# Shaping a nanobody against a DUF3572 protein

The target was a DUF3572 domain-containing protein from Alphaproteobacteria, and the sequence used may represent a single domain of it. The site was largely helical, with adjoining loops, and mixed hydrophobic and charged residues.

Target sequence: MDREKAEITALRALAYLAGNEKNLDRMMRETGIDPRDLATTGDSGEILAGILDFLLGHEDMLIDFCEHEKMDALTPARARRLLPGAPMEDY

Starting nanobody (VHH): EVQLVESGGGLVQPGRSLTLSCAASGFISSNYVVGWYRQAPGKQRELVAAILIDFAIYADSVKGRFTISRDNAKNSIYLQMNSLRPEDTALYYCAALVPGGGGQDYWGQGTQVTVSS

Backbone model:
């Protein structure tokens, strides 16, 4: 996994969340991210990391996302570690 | 099948502007994540900007200087690059990420942007 693949994984997570208004609204409320705001704070890495943090904290969504994308269940956690603000310890 | 073709690159002086265009040969759904990536010599390719519907995300290094846009009628994606700096020198790629399994992604061949005095 490299940084580019990590960014793509997080972008796919955003698309997954955007496909369900309830999930997207919950993500925005819990993270404070509003992609529709042109003045969205932070860089793309911080925004994408926040999206993955939200997904990783919601196991049912995480499993569904990985099934939807035909993705290894460990891939989102691996991607998160390559984005800014990653915790020192593994998930 | 979708083919992406970038254009608009070139050699420009620092502080100048360029508009990159990405023409798609096939349908790009509004739920595809479309974006621009760049690769400088000896560096890993990095995200510059991405857009999904009206959600836009920018790398911190370009925020406030670059604007991504999408014109569905022209089946095209644009990157307006203002206040260009030498560190923006790179090969710029257009990409479309298709949702769902199978890892179907489309990438262009890239267009070179060189910012030098």
């Amino acid at each position: 996994m490299d940084r580019e693949k990590a960014e793509i994984t997080a972008l796919r997570a955003l698309a997954y969340l955007a496909g369900n208004e309830k999930n997207l609204d919950r993500m925005m409320r819990e993270t404070g991210i509003d992609p529709r705001d042109l003045a969205t704070t932070g860089d793309s890495g911080e925004i994408l990391a926040g999206i993955l943090d939200f997904l990783l904290g919601h196991e049912d969504m995480l499993i569904d996302f990985c099934e939807h994308e035909k993705m290894d269940a460990l891939t989102p956690a691996r991607a998160r570690r390559l984005l800014p603000g990653a915790p020192m310890e593994d998930y | 099948e979708v083919q992406l073709v970038e254009s608009g690159g070139g050699l420009v002086q620092p502080g100048r502007s360029l508009t990159l265009s990405c023409a798609a040969s096939g349908f790009i759904s509004s739920n595809y994540v479309v974006g621009w990536y760049r690769q400088a010599p000896g560096k890993q390719r990095e995200l510059v900007a991405a857009i999904l519907i009206d959600f836009a995300i920018y790398a911190d290094s370009v925020k406030g200087r670059f604007t991504i846009s999408r014109d569905n009628a022209k089946n095209s994606i644009y990157l307006q690059m203002n206040s260009l700096r030498p560190e923006d020198t790179a090969l710029y790629y257009c990409a479309a990420l298709v949702p769902g399994g199978g890892g179907q992604d489309y990438w262009g061949q890239g267009t070179q942007v060189t910012v030098s005095s």

All structures and binding effects described here were computed, not observed in experiments. Numbering runs sequentially along each chain rather than by an antibody scheme. Each variant was made from, and compared with, the best design so far, called the template.

## The hydrophobic helix face

L97F, in CDR3, increased predicted affinity and became the template. Like the leucine, binder Phe97 lay against target Ile8 and Leu11, so the larger ring may have covered the same patch more fully. Other packing shifted too: binder Ile57 reached target Leu48, while binder Ala50 left target Leu11.

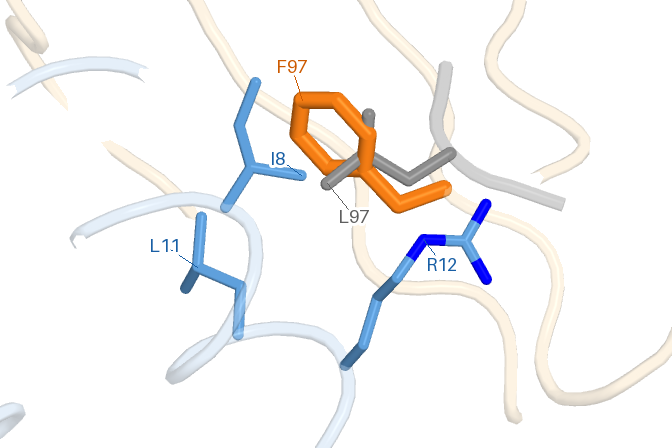
L97F is shown with the old side chain in gray, the new one in orange, and target Ile8, Leu11 and Arg12 in blue. Dashes in these pictures mark polar contacts in a single prediction; the discussion ignores those that don't recur across predictions.

With L52K, in CDR2, the nanobody was predicted to bind far more weakly. The leucine had touched target Leu14 and Ala18, whereas the lysine met Ala15 and Ala18. These nonpolar side chains probably offered nothing to repay the cost of drawing a charge out of water.

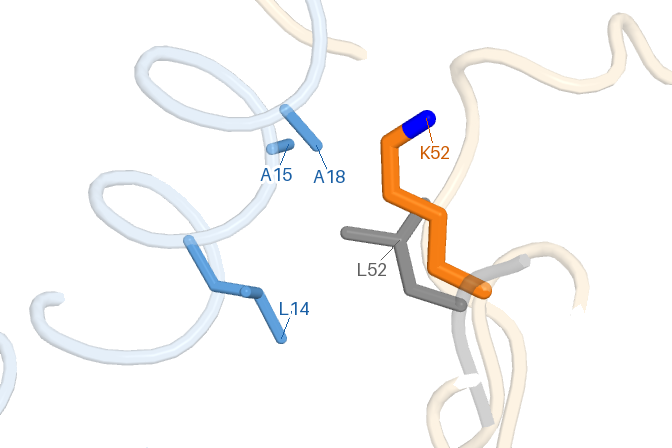
L52K is shown beside target Leu14, Ala15 and Ala18.

## CDR2 packing and the polar contacts of CDR3

A variant combining A56T and I57W in CDR2 with G100F and D105W in CDR3 was far inferior by the score. In the template, binder Ala56 touched target Leu38, and binder Ile57 sat against target Ser44, Ile47 and Leu48. Binder Gly100 and Asp105 made polar contacts with target Glu69 and Arg12, respectively. The variant could not be placed reliably, and no single mutation could be blamed.

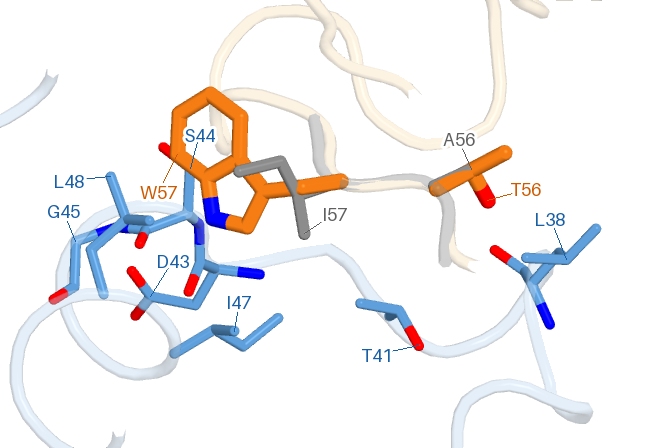
I57W and A56T are laid onto the template's pose near target Leu38, Ser44, Ile47 and Leu48.

G101S, in CDR3, left predicted affinity about the same and was not kept. A backbone-to-backbone hydrogen bond with target His68 gave way to a glancing contact with target Arg12, suggesting that this bond contributed little.

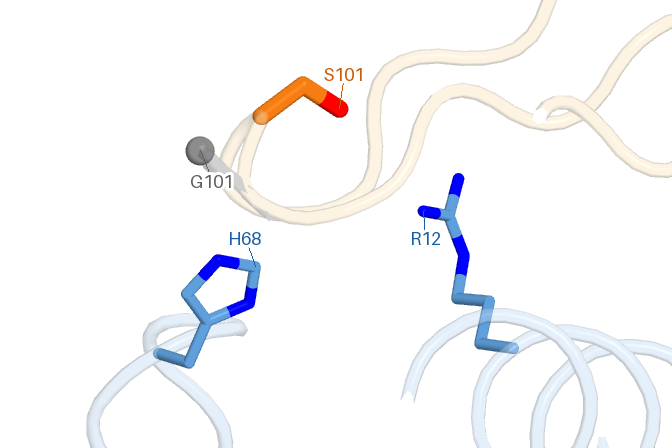
G101S is shown with target Arg12 and His68.

Together, I53G, F55L and I57A in CDR2 and D105W in CDR3 were expected to reduce affinity greatly. Binder Ile53 had lacked a steady partner, but binder Phe55 had rested on target Leu14, Ile33 and Pro35. Trimming hydrophobic side chains while removing the aspartate that paired with target Arg12 was plausibly costly, although no dependable pose emerged to show it.

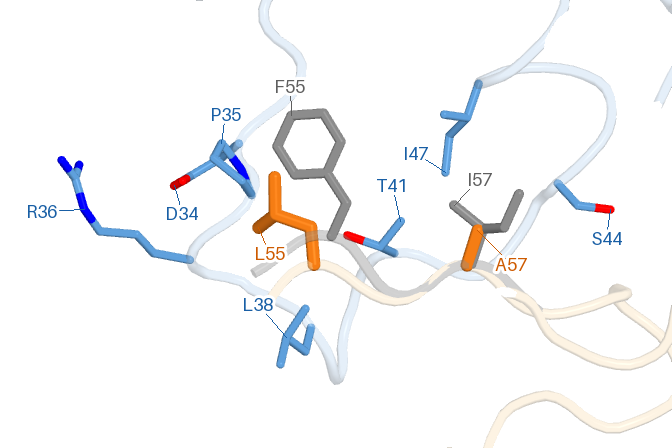
F55L and I57A are overlaid on the template's pose near target Pro35, Ser44 and Ile47.

Predicted affinity decreased sharply with F55I and A56H in CDR2 plus F97S and P99H in CDR3. All four original residues had made packing contacts, including binder Pro99 with target Ala15. Losing the ring over target Ile8 and Leu11 may have mattered, but the variant's placement was too uncertain to say.

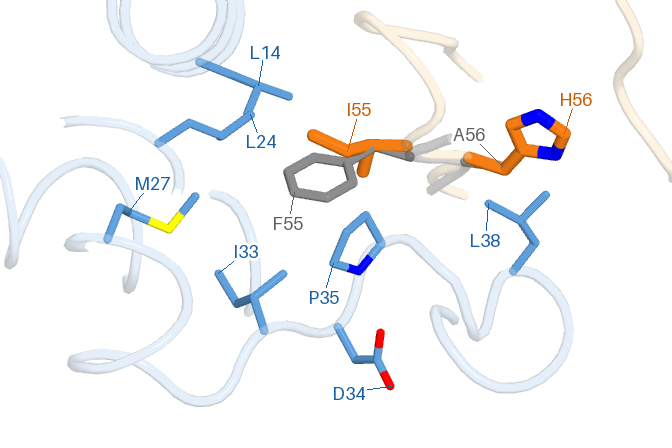
F55I and A56H are laid onto the template's pose near target Leu14, Ile33, Pro35 and Leu38.

The combination of I53L, F55I and Y58G in CDR2 with G100E in CDR3 was inferior by the score. The nanobody shifted, bringing its Ile55 against target Leu14 and Ala15 and its Glu100 against target Met71. Binder residues 58 and 100 lost their backbone hydrogen bonds to target Ser44 and Glu69, and binder residue 53 still had no regular partner. The individual effects could not be separated.

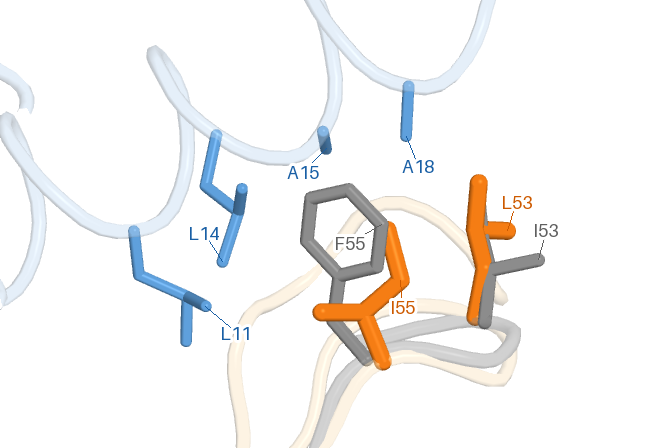
F55I and I53L are shown near target Leu11, Leu14, Ala15 and Ala18, with the old binder laid onto the new pose.

## Around target Leu11, Leu14 and Pro35

V33I, in CDR1, was about level with the template by the score and was set aside. The isoleucine kept target Leu11 and Ala15 and also reached Arg12. Gains elsewhere came with losses, including that of binder Phe97 against target Leu11, so the extra carbon seemed merely to redistribute packing.

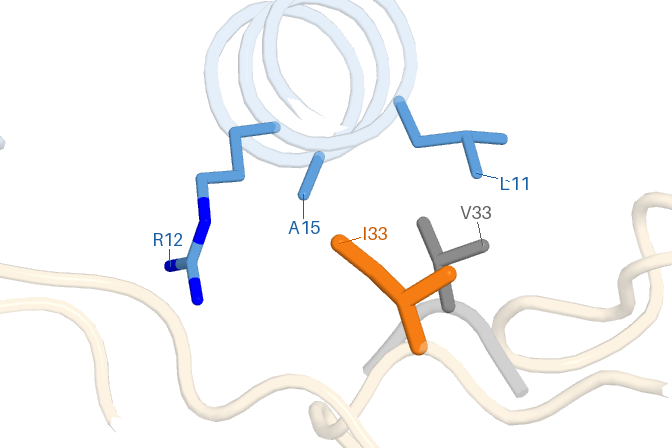
V33I is shown with target Leu11, Arg12 and Ala15.

The CDR2 variant F55M was predicted to bind about as tightly as the template, which stayed in place. The ring had contacted target Leu14, Ile33 and Pro35, whereas methionine only grazed Leu14. The contacts did not explain why this loss was tolerated.

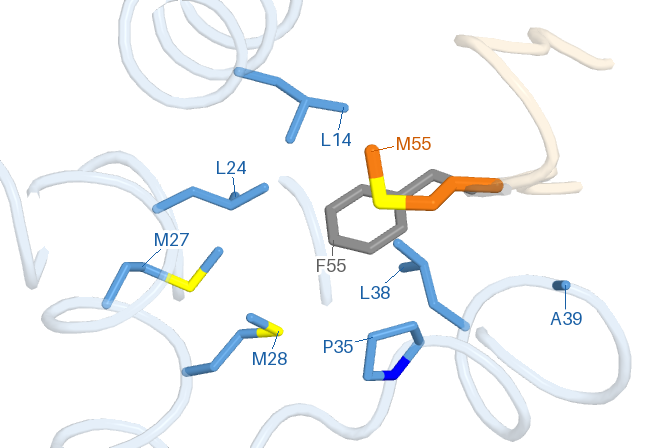
F55M is shown among target Leu14, Leu24, Met27, Met28 and Pro35.

At the same position, F55D decreased predicted affinity. The aspartate lay against target Arg36 and Leu38 and hydrogen-bonded to the Leu38 backbone, but it also approached the like charge of target Asp37. Given the methionine result, hydrophobic character probably mattered more here than aromaticity.

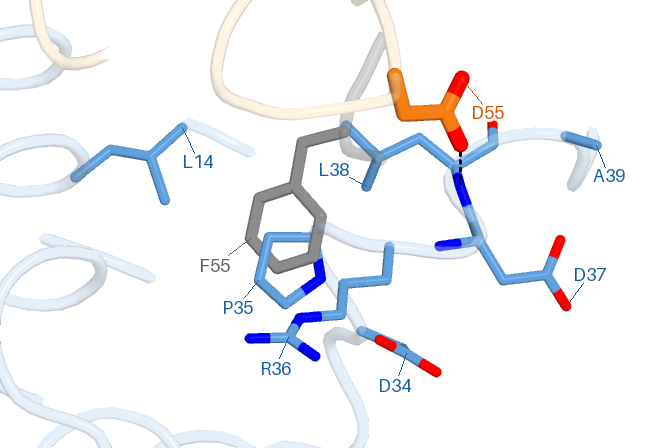
F55D is shown with target Leu14, Pro35, Arg36, Asp37 and Leu38.

V33A, in CDR1, was expected to enhance affinity and joined L97F in the template. Alanine kept target Leu11 but gave up Ala15. Binder Ala50 and Leu52 regained target Leu11 and Ala15, respectively, and binder Tyr37 formed a hydrogen bond with target Glu7, although binder Arg45 lost its packing against target Glu4. The smaller side chain may have let its neighbours settle onto the helix.

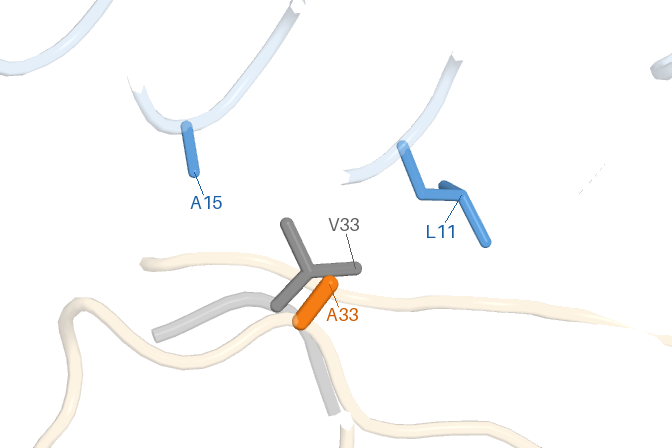
V33A is shown beside target Leu11 and Ala15.

## The acidic edge and other loop positions

With G100K, in CDR3, the nanobody was predicted to bind more weakly. The glycine's backbone had hydrogen-bonded to target Glu69, while the lysine found no lasting contact. Placing a positive charge near a glutamate was not enough to create a salt bridge.

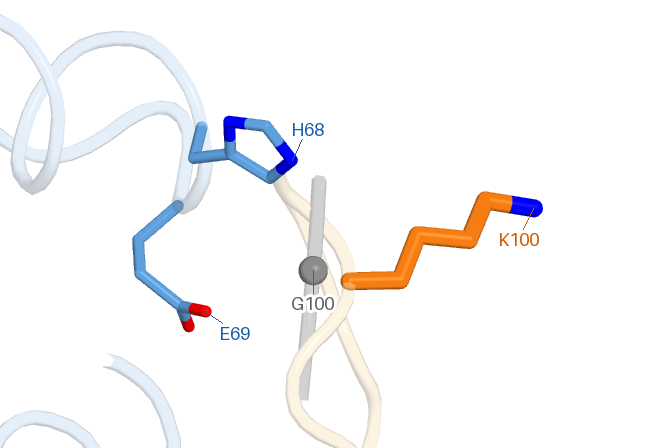
G100K is shown with target His68 and Glu69.

A50W, D54F and I57H in CDR2, together with Q104W in CDR3, greatly decreased predicted affinity. Binder Asp54 and Gln104 had only brushed the target, whereas binder Ala50 had sat against target Leu11, and binder Ile57 against the target helix bearing Ile47. Crowding at position 50 or polarity at 57 could have been responsible, but there was no trustworthy pose to inspect.

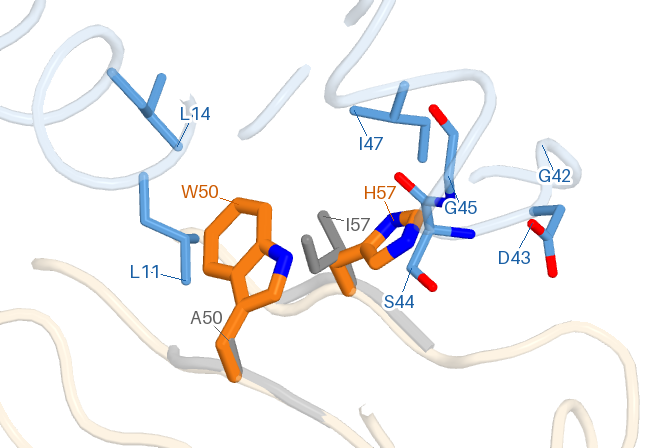
I57H and A50W are overlaid on the template's pose near target Leu11, Leu14, Ser44 and Ile47.

Y32N, in CDR1, made no appreciable difference by the score and was not carried forward. Neither side chain engaged the target consistently, which fitted the lack of effect.

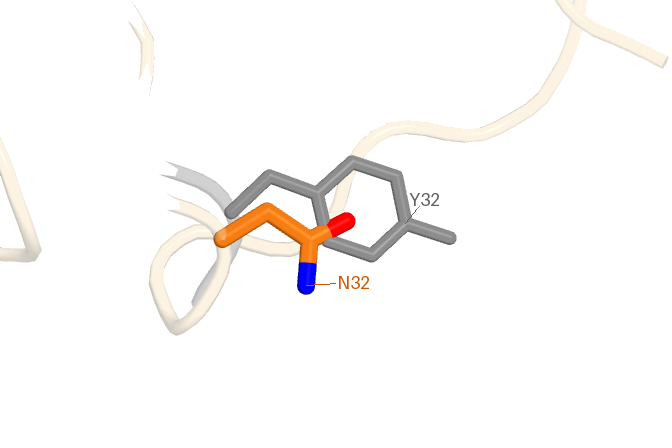
Y32N is shown with no target residue close enough to be drawn.

The CDR3 mutation G100R was expected to reduce affinity. Arginine preserved the backbone bond to target Glu69 and leaned on target His68, but binder Gly101 lost its bond to that histidine. G101S had shed the same bond without penalty, so a cost of the long, positive side chain, shared with G100K, seemed a likelier reason.

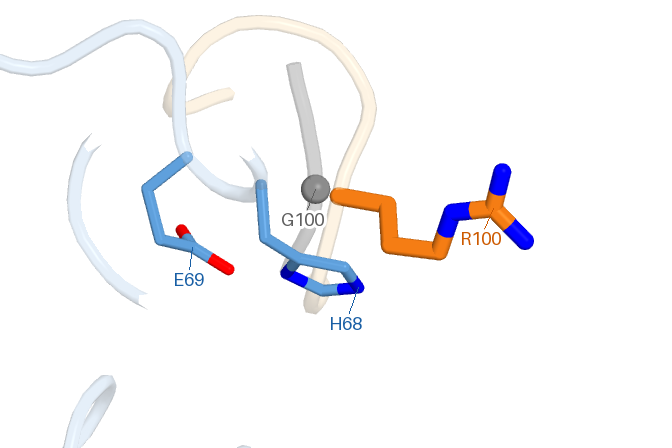
G100R is shown beside target His68 and Glu69.

## CDR2 and the surfaces facing it

L52M, in CDR2, was inferior by the score. The residue's contact moved from target Ala15 to Leu14, and the hydrogen bond between binder Tyr37 and target Glu7 disappeared. Since methionine is uncharged, this result and L52K together suggested that long side chains fitted poorly here.

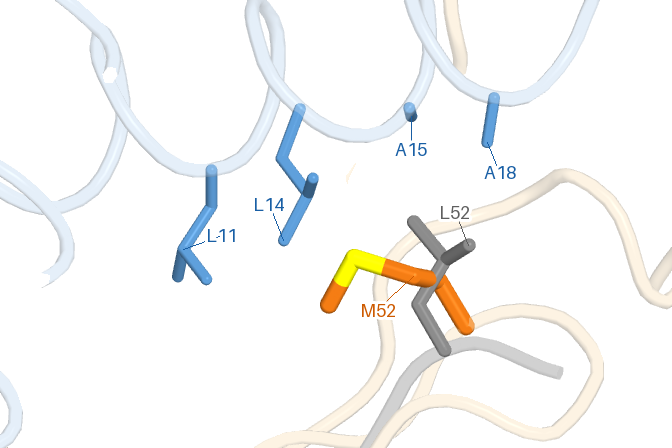
L52M is shown with target Leu11, Leu14, Ala15 and Ala18.

Predicted affinity was essentially unchanged by I57V, also in CDR2, and the template kept isoleucine. Valine held target Ser44 and Ile47 but fell short of Leu48. Meanwhile, binder Phe55 exchanged target Leu24 for Ile47, and binder Asp54 gained target Arg36. A slightly smaller branched side chain apparently sufficed.

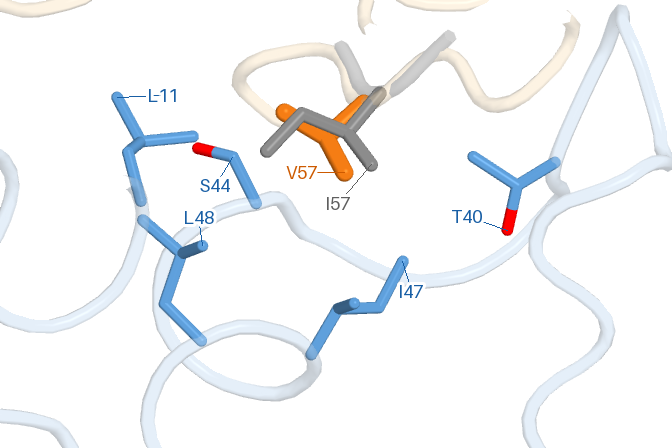
I57V is shown with target Ser44, Ile47 and Leu48.

A variant with L52A and D54W in CDR2 and P99S and G100Y in CDR3 was predicted to bind more tightly and became the template. Where aspartate had only skimmed target Pro35 and Arg36, binder Trp54 spread across both, along with target Leu24 and Met28. Binder Ala52 touched target Leu14 as well as Ala15, and binder Ile53 reached target Ala18.

In CDR3, Ser99 replaced the proline's faint contacts with a hydrogen bond to target Glu69. Binder Tyr100 had no steady partner, and the backbone bonds from binder positions 100 and 101 were lost. This variant alone could not show which mutation helped.

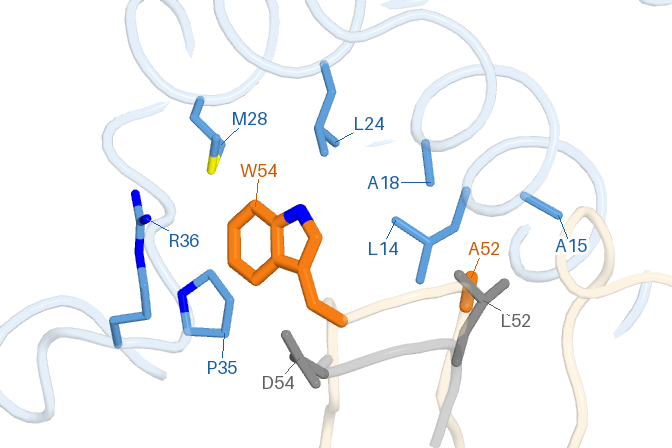
L52A and D54W are shown with target Leu14, Ala15, Leu24, Met28, Pro35 and Arg36.

W54D, which restored the original CDR2 residue, decreased predicted affinity and was not kept. The aspartate managed only a marginal contact with target Pro35, and binder Asp60 lost a hydrogen bond to the backbone of target Asp43. This reversal isolated a contribution from Trp54, probably because its broad indole ring covered a largely nonpolar patch that a short carboxylate could not.

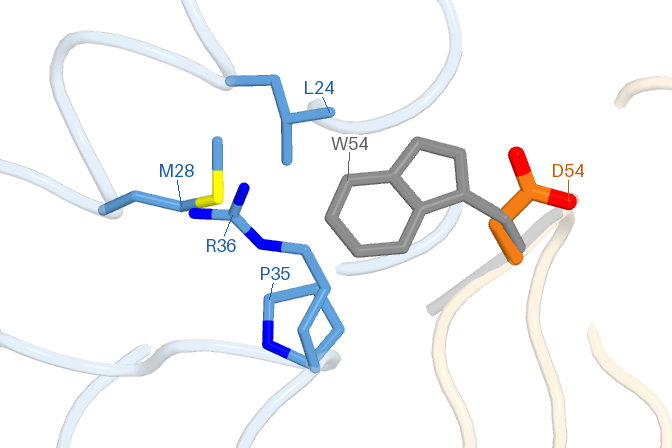
W54D is shown with target Leu24, Met28, Pro35 and Arg36.

## The interface as a whole

The best design carried V33A, L52A, D54W, L97F, P99S and G100Y. It was far superior to the starting nanobody by the score, and its interface was predicted with confidence.

Final sequence: EVQLVESGGGLVQPGRSLTLSCAASGFISSNYAVGWYRQAPGKQRELVAAIAIWFAIYADSVKGRFTISRDNAKNSIYLQMNSLRPEDTALYYCAAFVSYGGGQDYWGQGTQVTVSS

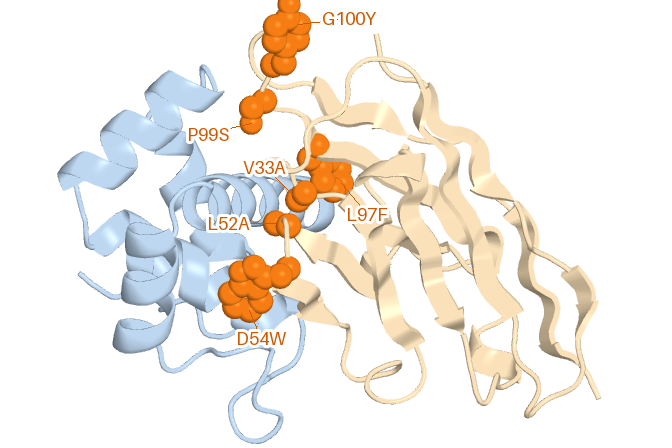
The final complex is shown with the target in pale blue, the binder in pale orange, and side chains that differ from the start as orange spheres.

The predictions favored a hydrophobic centre that mixed large and small side chains. Binder Phe97 covered target Ile8 and Leu11, and binder Trp54 covered target Leu24, Met28 and Pro35. Alanines at binder positions 33, 50 and 52 faced the target helix around Leu11 and Ala15, although only Ala33 was supported by a single mutation. Binder position 55 accepted phenylalanine or methionine, and 57 accepted isoleucine or valine.

Polar contacts bordered this centre: binder Arg45 and Asp105 formed salt bridges with target Glu4 and Arg12, while binder Tyr37, Ser99 and the Tyr58 backbone hydrogen-bonded to target Glu7, Glu69 and Ser44, respectively. None of these binder residues was mutated alone, so their individual worth remained uncertain.

On the binder, the predictions favored avoiding lysine or methionine at 52, aspartate at 54 or 55, and positive side chains at 100, while keeping aromatic rings at 54 and 97 and a small side chain at 33.